# Side-chain chemistry at an antibody interface with a WGR domain-containing protein

A surface that mixes charged, aromatic and aliphatic groups poses a chemical problem: a binder must cover the nonpolar patches while supplying partners for the polar atoms it buries. The site studied here, on a WGR domain-containing protein from a Dadabacteria bacterium, was such a surface, formed largely of strands and flanked by a helix and the N-terminus.

Target sequence: MRTFEYGSNLIHVHAYKSVLDGWALDVVAVIESRGGGPTVARSVTPGDQRFASFDDAIAAGKRMALEFIERAAG

Starting antibody Fv: VH: EVQLVESGGGLVQPGGSLRLSCAASGFTISDYYMHWVRQAPGKGLEWVAYIYAGESDTSYADSVKGRFTISADTSKNTAYLQMNSLRAEDTAVYYCARQDIRGPGRYYFDYWGQGTLVTVSS VL: DIQMTQSPSSLSASVGDRVTITCRASQSILKLLAWYQQKPGKAPKLLIYSASTLQSGVPSRFSGSRSGTDFTLTISSLQPEDFATYYCQQYLSERWTFGQGTKVEIK

A model of the two together, with the target as the first chain:
């Protein structure tokens, strides 16, 4: 798993080893800190994609989270 | 039967080095994430490092980064923690723990070893 | 880092009592929380994962629940072998932070 910062958001990406060789995404979570209030958590539904490596899976999950954040912004 | 056996703990002076071993049986370590977690005397649990030997993936807690190195020898089914520049605050029981990766939602530690004590004292 | 705050720090109870231990996350961790039992001089043992799912071989008197960022471990009828320290652990973030522990003492 990996955690990234993007503005007021934390992005968490979980990947696991698929039984069909390769890596799959399990969790793509965006945690937004609203100043002085409770955190807001969102889960982005990952597709059925498989990836050749852990790093490829993590990069894909990060892109999905960033796209989600930018669409919500605008 | 899944078993994890830590060894290599002992008394060492500040600035010294020590290498811990985690011998695994009942599973192949290259199929799992192997973790080190430590517990200072009378204190709680602190995650230290992990390795996934299957893809040479490693990570470290900030408190040990640059001083500790996790590695694995898959032919011996054993994980290692090389601890350099030891400090008094590194005094703890060191556990190895297993994390399954072959399915979603398995990012917790399902099996732990008995631990090995590291004492850093002048 | 995600802080995990357990309460109480310790408690004493009689065999047969219902025991409740709480754990609060400093931010949302979804359901990505595990509970461990540690007996004196022994390694931690996994009890519960995904907030409420019992690990294989764990007695049914143990249960877990979640309300937002508040998580609860319950022992429905305390047994002598349940004397231990209990830890919660978040696994949303790669830092795997633990609560400070709750010591359960049997009268």
């Amino acid at each position: 798993m990996r955690t990234f910062e993007y503005g007021s958001n934390l992005i968490h990406v979980h990947a696991y080893k698929s039984v069909l060789d390769g890596w799959a995404l399990d969790v793509v979570a965006v945690i937004e800190s609203r100043g002085g209030g409770p955190t807001v958590a969102r889960s982005v539904t990952p597709g059925d994609q498989r990836f050749a490596s852990f790093d490829d899976a993590i990069a894909a999950g990060k892109r999905m989270a960033l796209e989600f954040i930018e669409r919500a912004a605008g | 039967e899944v078993q994890l056996v830590e060894s290599g703990g002992g008394l060492v002076q500040p600035g010294g080095s020590l290498r811990l071993s985690c011998a695994a049986s009942g599973f192949t370590i290259s199929d799992y994430y192997m973790h080190w977690v430590r517990q200072a005397p009378g204190k709680g649990l602190e995650w230290v490092a992990y390795i996934y030997a299957g893809e040479s993936d490693t990570s470290y807690a900030d408190s040990v980064k640059g001083r500790f190195t996790i590695s694995a020898d898959t032919s011996k089914n054993t994980a290692y923690l090389q601890m350099n520049s030891l400090r008094a605050e590194d005094t703890a029981v060191y556990y190895c723990a297993r994390q399954d990766i072959r399915g979603p939602g398995r990012y917790y530690f399902d099996y732990w070893g008995q631990g090995t004590l590291v004492t850093v004292s002048s | 880092d995600i802080q995990m705050t357990q309460s109480p720090s310790s408690l004493s109870a009689s065999v047969g009592d219902r025991v409740t231990i709480t754990c609060r996350a400093s931010q949302s961790i979804l359901k990505l929380l595990a509970w461990y039992q540690q007996k004196p001089g022994k390694a931690p043992k996994l009890l519960i994962y995904s907030a409420s799912t019992l690990q294989s071989g764990v007695p049914s008197r143990f249960s877990g629940s979640r309300s937002g960022t508040d998580f609860t471990l319950t022992i429905s009828s305390l047994q002598p072998e349940d004397f231990a320290t209990y830890y919660c652990q978040q696994y949303l973030s790669e830092r795997w932070t633990f609560g400070q522990g709750t010591k359960v003492e049997i009268k």

Binder residues carry H: (heavy chain) or L: (light chain) and are numbered sequentially along each chain; target residues have no prefix. All structures were predicted, and every outcome came from comparing modelled interfaces, not from measurement. Each round edited the working design, the best obtained up to that point.

## 1. H:G105->S and L:S28->A

The pair H:G105->S and L:S28->A performed on a par with the starting design in silico. In CDR-H3, serine kept glycine's backbone hydrogen bond to D26 and added one from its side chain. In CDR-L1, alanine kept the backbone bond to T39 and rested against A41. These additions brought no evident benefit, and neither edit was kept.

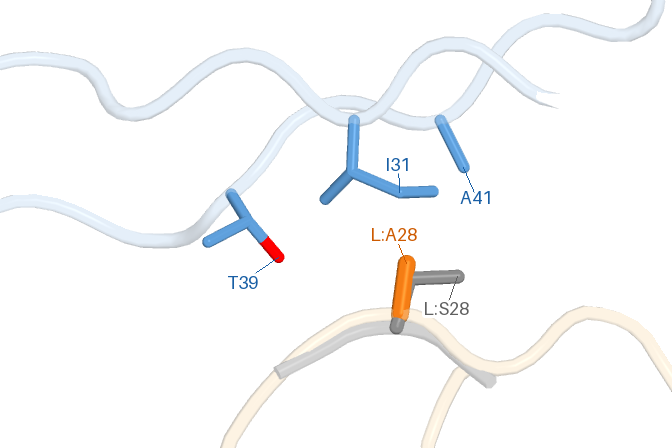
L:S28->A near I31, T39 and A41, with the old side chain gray, the new one orange and target residues blue. Dashes in these pictures mark polar contacts in a single prediction; the text counts only contacts that most of the models share.

## 2. L:W96->L

With L:W96->L, the variant outperformed the working design in silico. The CDR-L3 tryptophan had packed against M1, which leucine only grazed. However, H:Y50 gained a hydrogen bond to the M1 backbone, and L:E94 bonded to T3 through its own backbone. Removing the bulky indole may have let the target's N-terminus settle closer to these partners. The edit was carried forward.

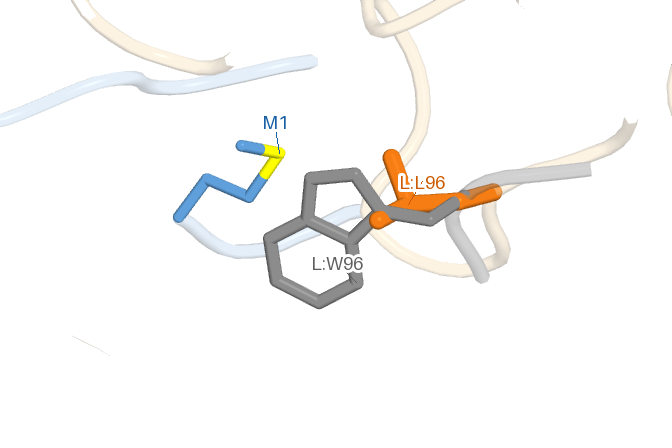
L:W96->L beside M1.

## 3. H:D57->R and L:S28->G

Combining H:D57->R with L:S28->G left performance in silico essentially unchanged. In CDR-H2, the salt bridge to R2 gave way to an arginine lying near that like charge and against F54, while glycine preserved a backbone bond to T39. Elsewhere, L:E94 formed a salt bridge with R2 and L:L30 reached A41, perhaps offsetting losses that included the bond from H:Y50 to M1. Both edits were dropped.

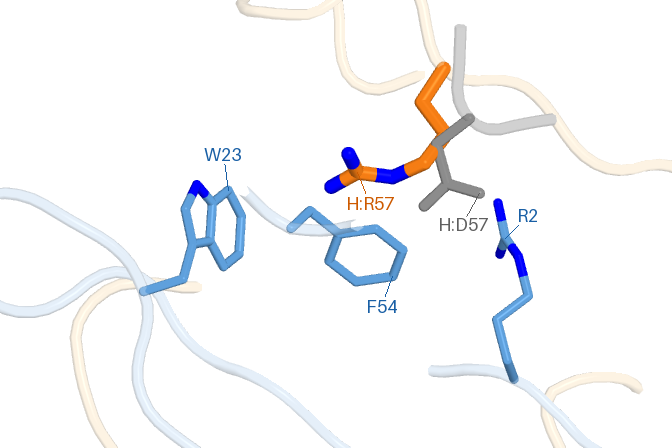
H:D57->R with R2, W23 and F54.

## 4. H:Y107->R

The CDR-H3 edit H:Y107->R underperformed in silico and was discarded. Tyrosine had packed against M1, H14 and D26 and hydrogen-bonded to D26. Arginine still touched M1 and H14, formed a salt bridge with D26 and bonded to the A15 backbone. Despite the complementary charge, a flexible side chain that is costly to desolvate may have suited this space less well than a ring.

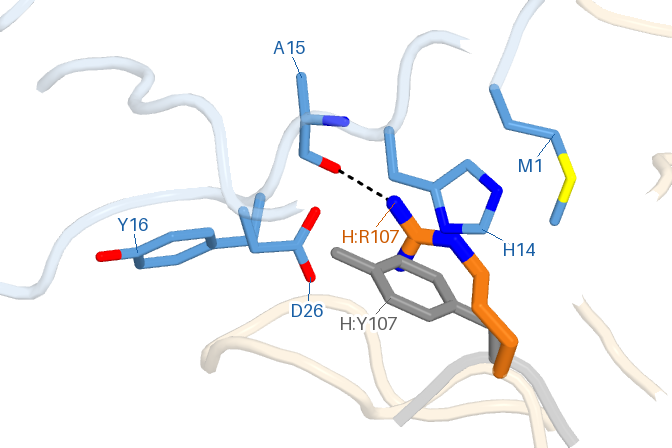
H:Y107->R among M1, H14, A15, Y16 and D26.

## 5. H:Y52->P and H:D57->S

Together, H:Y52->P and H:D57->S outperformed the working design in silico. Tyrosine had leaned on W23, whereas proline met F54. Serine gave up the salt bridge to R2, packed against F54 and hydrogen-bonded to D55. CDR-H1 also engaged further: H:S30 bonded through its backbone to K17, and H:Y33 gained packing on M1 and a bond to the A15 backbone. Smaller CDR-H2 residues plausibly allowed a closer approach, although their separate contributions were unresolved. Both were retained.

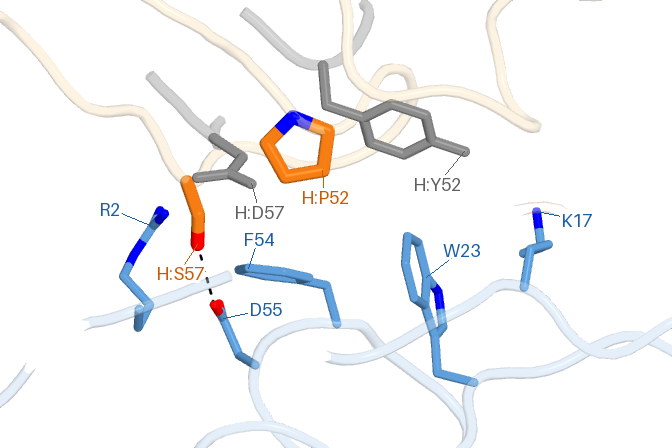
H:D57->S and H:Y52->P with R2, K17, W23, F54 and D55.

## 6. H:P52->Y and H:R102->Q

A variant bearing H:P52->Y and H:R102->Q underperformed in silico and was set aside. Tyrosine returned from F54 to W23, the newly gained CDR-H1 contacts disappeared, and H:E55 lay near the like-charged D55. In CDR-H3, both arginine and glutamine only brushed K17. The reversal was consistent with tyrosine holding the loops away, but an effect of the glutamine could not be excluded.

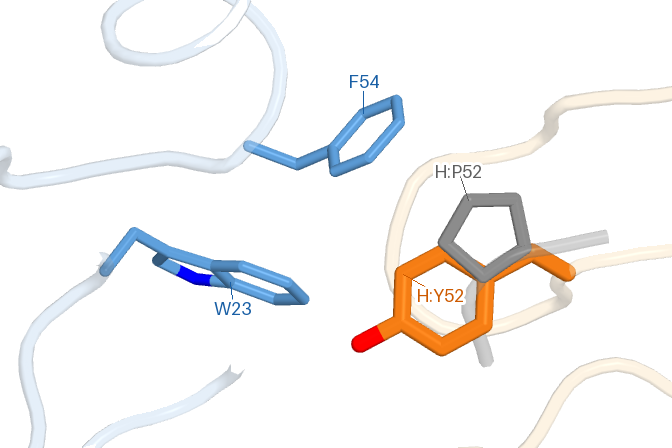
H:P52->Y beside W23 and F54.

## 7. H:P104->Q and L:L32->N

Introducing H:P104->Q and L:L32->N made the design underperform by a wide margin in silico. The CDR-H3 proline had packed against Y16 and D26, and the CDR-L1 leucine had lightly touched H14. The variant could not be placed reliably on the target, so its contacts could not explain the decline or assign it to either edit. Neither was kept.

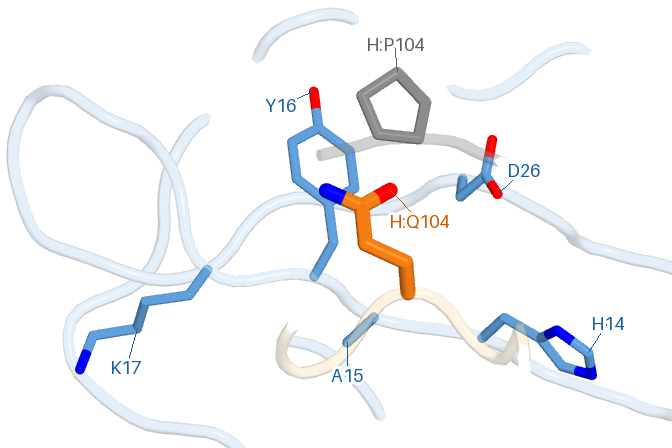
H:P104->Q, laid onto the earlier design's pose, with H14, A15, Y16, K17 and D26.

## 8. H:S57->L and L:Y91->D

The edits H:S57->L and L:Y91->D underperformed in silico and were rejected. Leucine packed against R2, F54 and D55 but could not reproduce serine's hydrogen bond to D55. In CDR-L3, aspartate lost the backbone bond to H14 and made only glancing contacts with it and M1. Either missing bond could have mattered.

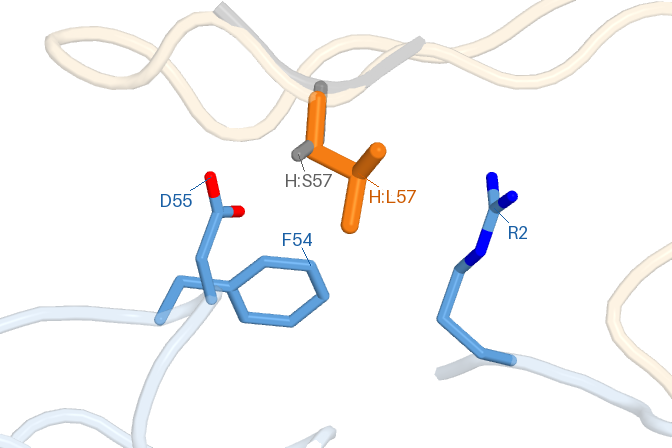
H:S57->L against R2, F54 and D55.

## 9. H:Y33->F and L:S93->N

With H:Y33->F and L:S93->N, the design underperformed severely in silico. Phenylalanine retained contact with W23 and F54 but, lacking a hydroxyl, lost the bonds to the M1 and A15 backbones, along with packing on M1. In CDR-L3, asparagine packed against H12, which serine had only skimmed. H:Y50 also lost its packing on M1, and L:E94 exchanged a backbone bond to T3 for a side-chain one. A loosened hold on the N-terminus was a plausible cause, to which either edit could have contributed. Both were discarded.

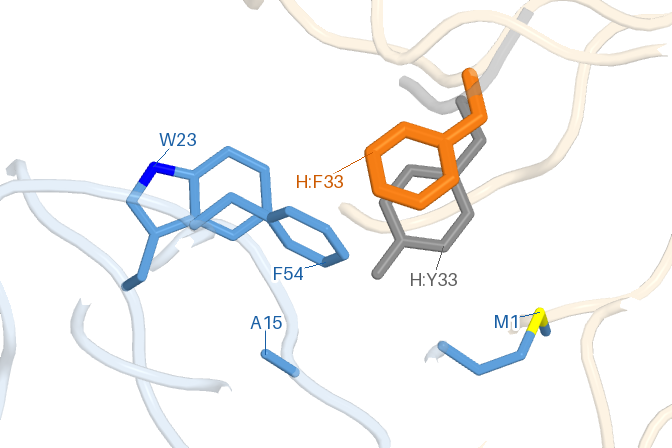
H:Y33->F with M1, A15, W23 and F54.

## 10. L:L96->I

The isomeric edit L:L96->I roughly matched the working design in silico. Leucine by now packed against M1, and isoleucine did likewise, suggesting that moderate size mattered more here than branching. Leucine stayed.

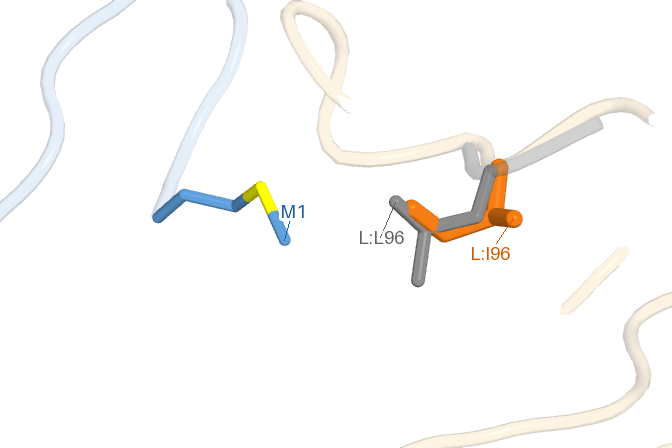
L:L96->I beside M1.

## 11. H:Y107->T and L:S93->N

Pairing H:Y107->T with L:S93->N produced a variant that greatly underperformed in silico and was not kept. Tyrosine had spanned M1, H14, A15 and D26, while serine had been marginal to the interface; afterwards, no dependable binding pose emerged. Threonine may have been too short to reach D26, but L:S93->N had also featured in the steep decline of round 9 and remained equally suspect.

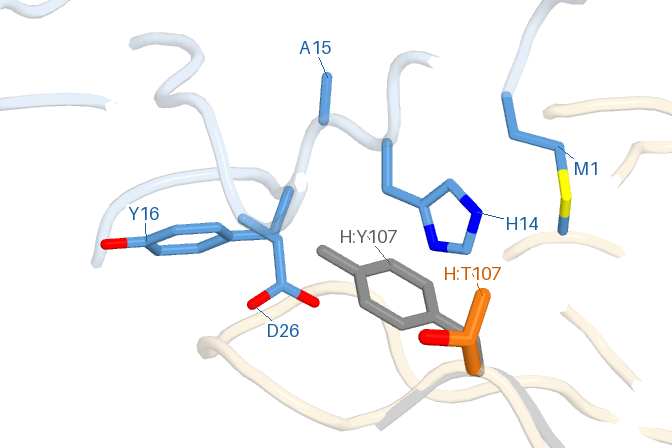
H:Y107->T with M1, H14, A15, Y16 and D26.

## 12. H:Y107->H and L:Y91->L

The combination of H:Y107->H and L:Y91->L outperformed the working design in silico, and both edits were adopted. Histidine made fewer packing contacts than tyrosine but retained the contact with H14 and the hydrogen bond to D26, as a compact polar ring could. Leucine preserved the backbone bond to H14. Reduced crowding around H14 was a possible explanation, though the contacts alone did not account for the gain.

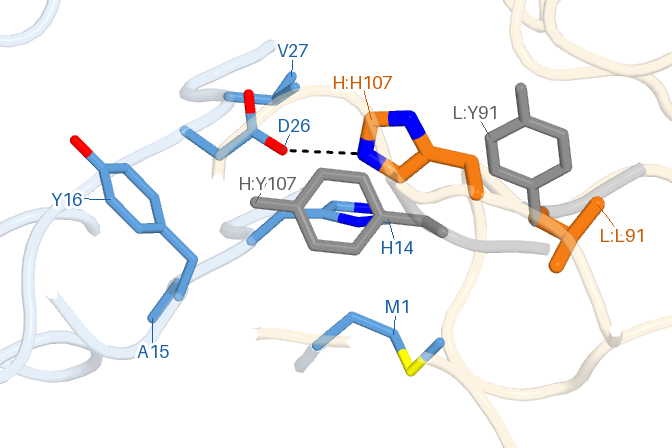
H:Y107->H and L:Y91->L with M1, H14, A15, Y16, D26 and V27.

## 13. H:G103->Q

In silico, H:G103->Q made no clear difference and was not retained. The CDR-H3 glycine had grazed Y16 and K17, and glutamine grazed only Y16. A salt bridge between H:D31 and K17 was lost without evident cost, suggesting that this ion pair contributed little.

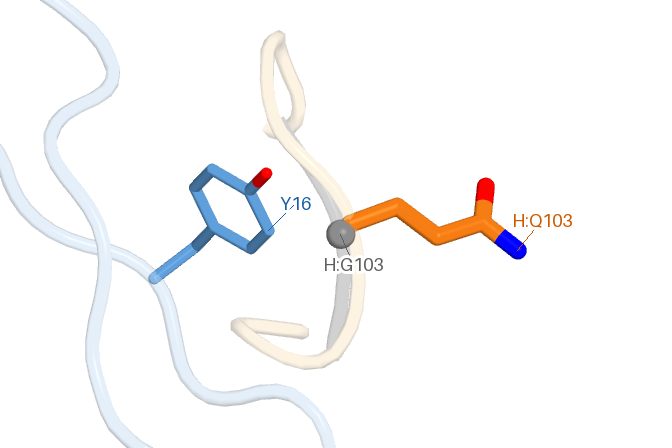
H:G103->Q near Y16.

## 14. L:L91->Y

The reversion L:L91->Y underperformed in silico, so leucine remained. Both residues bonded to H14 through the backbone, leaving the difference unexplained by contacts. This single edit nevertheless showed that leucine was preferred alongside H:H107, perhaps because it fitted better within the binder.

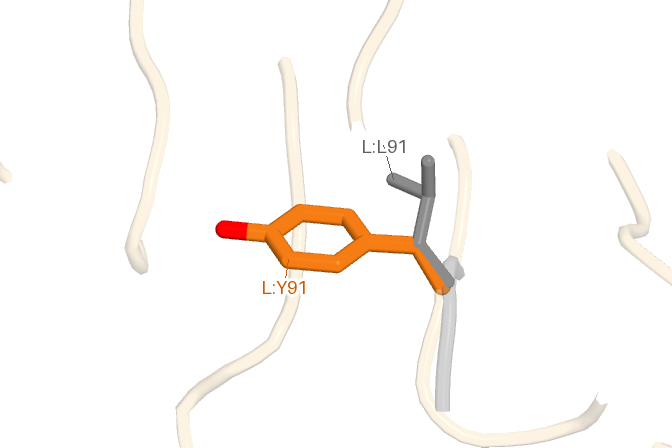
L:L91->Y, with no target residue close enough to be drawn.

## 15. H:Y108->G and L:L91->Y

When H:Y108->G accompanied L:L91->Y, the variant underperformed in silico and was dropped. Neither residue at H:108, in CDR-H3, touched the target consistently, and L:Y91 lacked the backbone bond to H14. The loop appeared to shift: H:G103 bonded to the K17 backbone and H:R106 reached V27, while H:P104 lost its packing on D26 and H:H107 its bond to it. Since L:L91->Y was unfavorable alone, the cost of the glycine remained uncertain.

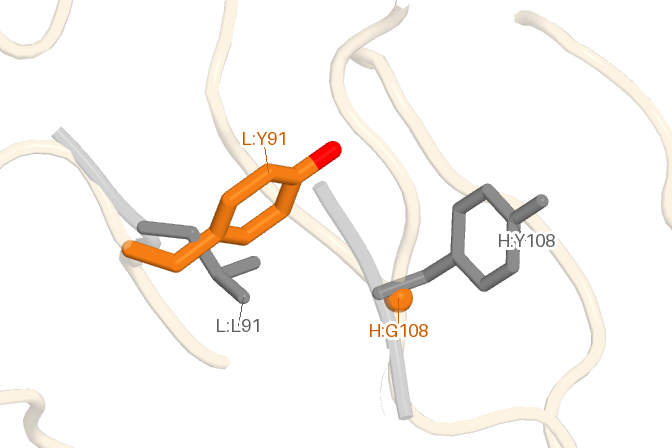
L:L91->Y and H:Y108->G, with no target residue near enough to be drawn.

## 16. H:S56->D and H:P104->R

The variant with H:S56->D and H:P104->R ran level with the working design in silico, and neither edit was adopted. Position H:56, in CDR-H2, made no lasting contact before or after. Arginine preserved proline's packing against Y16 and D26 and added hydrogen bonds to the L25 and G47 backbones. Proline was therefore apparently dispensable, although the extra bonds yielded no net advantage.

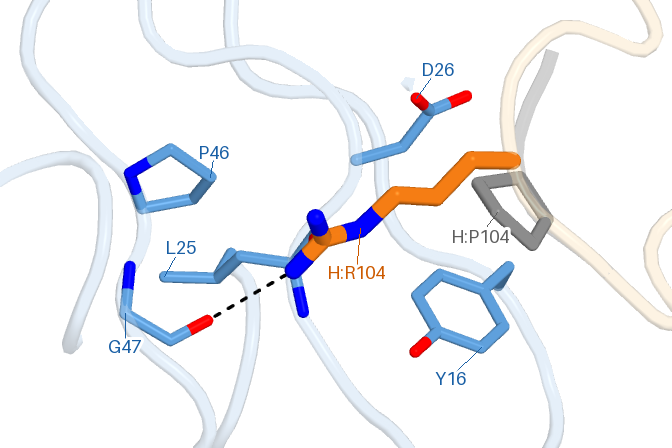
H:P104->R with Y16, L25, D26, P46 and G47.

## The resulting design

The best design came from round 12 and carried H:Y52->P, H:D57->S, H:Y107->H, L:Y91->L and L:W96->L. It outperformed the starting design by a large margin in silico, and its interface was predicted with confidence.

Final sequence: VH: EVQLVESGGGLVQPGGSLRLSCAASGFTISDYYMHWVRQAPGKGLEWVAYIPAGESSTSYADSVKGRFTISADTSKNTAYLQMNSLRAEDTAVYYCARQDIRGPGRHYFDYWGQGTLVTVSS VL: DIQMTQSPSSLSASVGDRVTITCRASQSILKLLAWYQQKPGKAPKLLIYSASTLQSGVPSRFSGSRSGTDFTLTISSLQPEDFATYYCQQLLSERLTFGQGTKVEIK

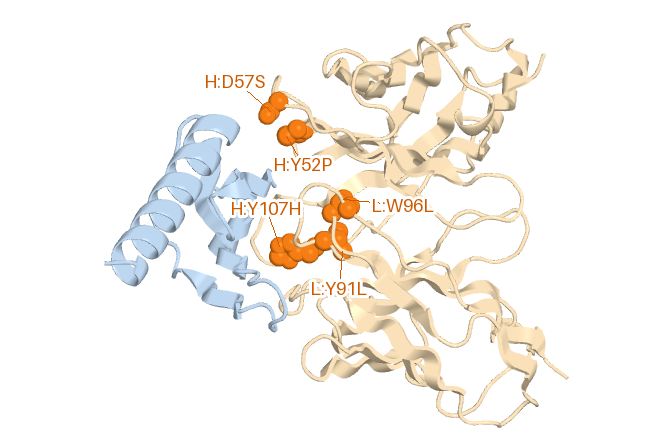
The final complex, with the target pale blue, the binder pale orange and side chains that differ from the start as orange spheres.

## What the target asks of a binder

The predictions favored close engagement of the target's N-terminus and backbone. M1 was held by the tyrosines H:Y33 and H:Y50, whose rings supplied packing and whose hydroxyls bonded to its backbone, and by a medium-sized aliphatic residue at L:96. The acidic L:E94 paired with R2 and bonded to T3.

Along the strands, the models favored a hydrogen-bonding ring at H:107, facing H14 and D26, with histidine there best accompanied by leucine at L:91. Backbone bonds from L:L91 and L:L92 to H14, H:I101 to K17 and H:G105 to D26 underpinned this region, while L:L92 covered H12 and I31 and H:I101 covered W23. Near F54 and D55, the preferred pairing was compact: proline at H:52 and serine at H:57.

The predictions argued against tryptophan at L:96, arginine at H:107 and tyrosine at L:91 alongside H:H107. H:Y33->F, H:Y107->T, L:S93->N, H:P104->Q and L:L32->N warranted caution, as each appeared in a steep decline, though never alone. Overall, predicted binding was best served by smaller side chains that preserved the hydrogen-bond network, whereas added charge or extra contacts gave no dependable benefit.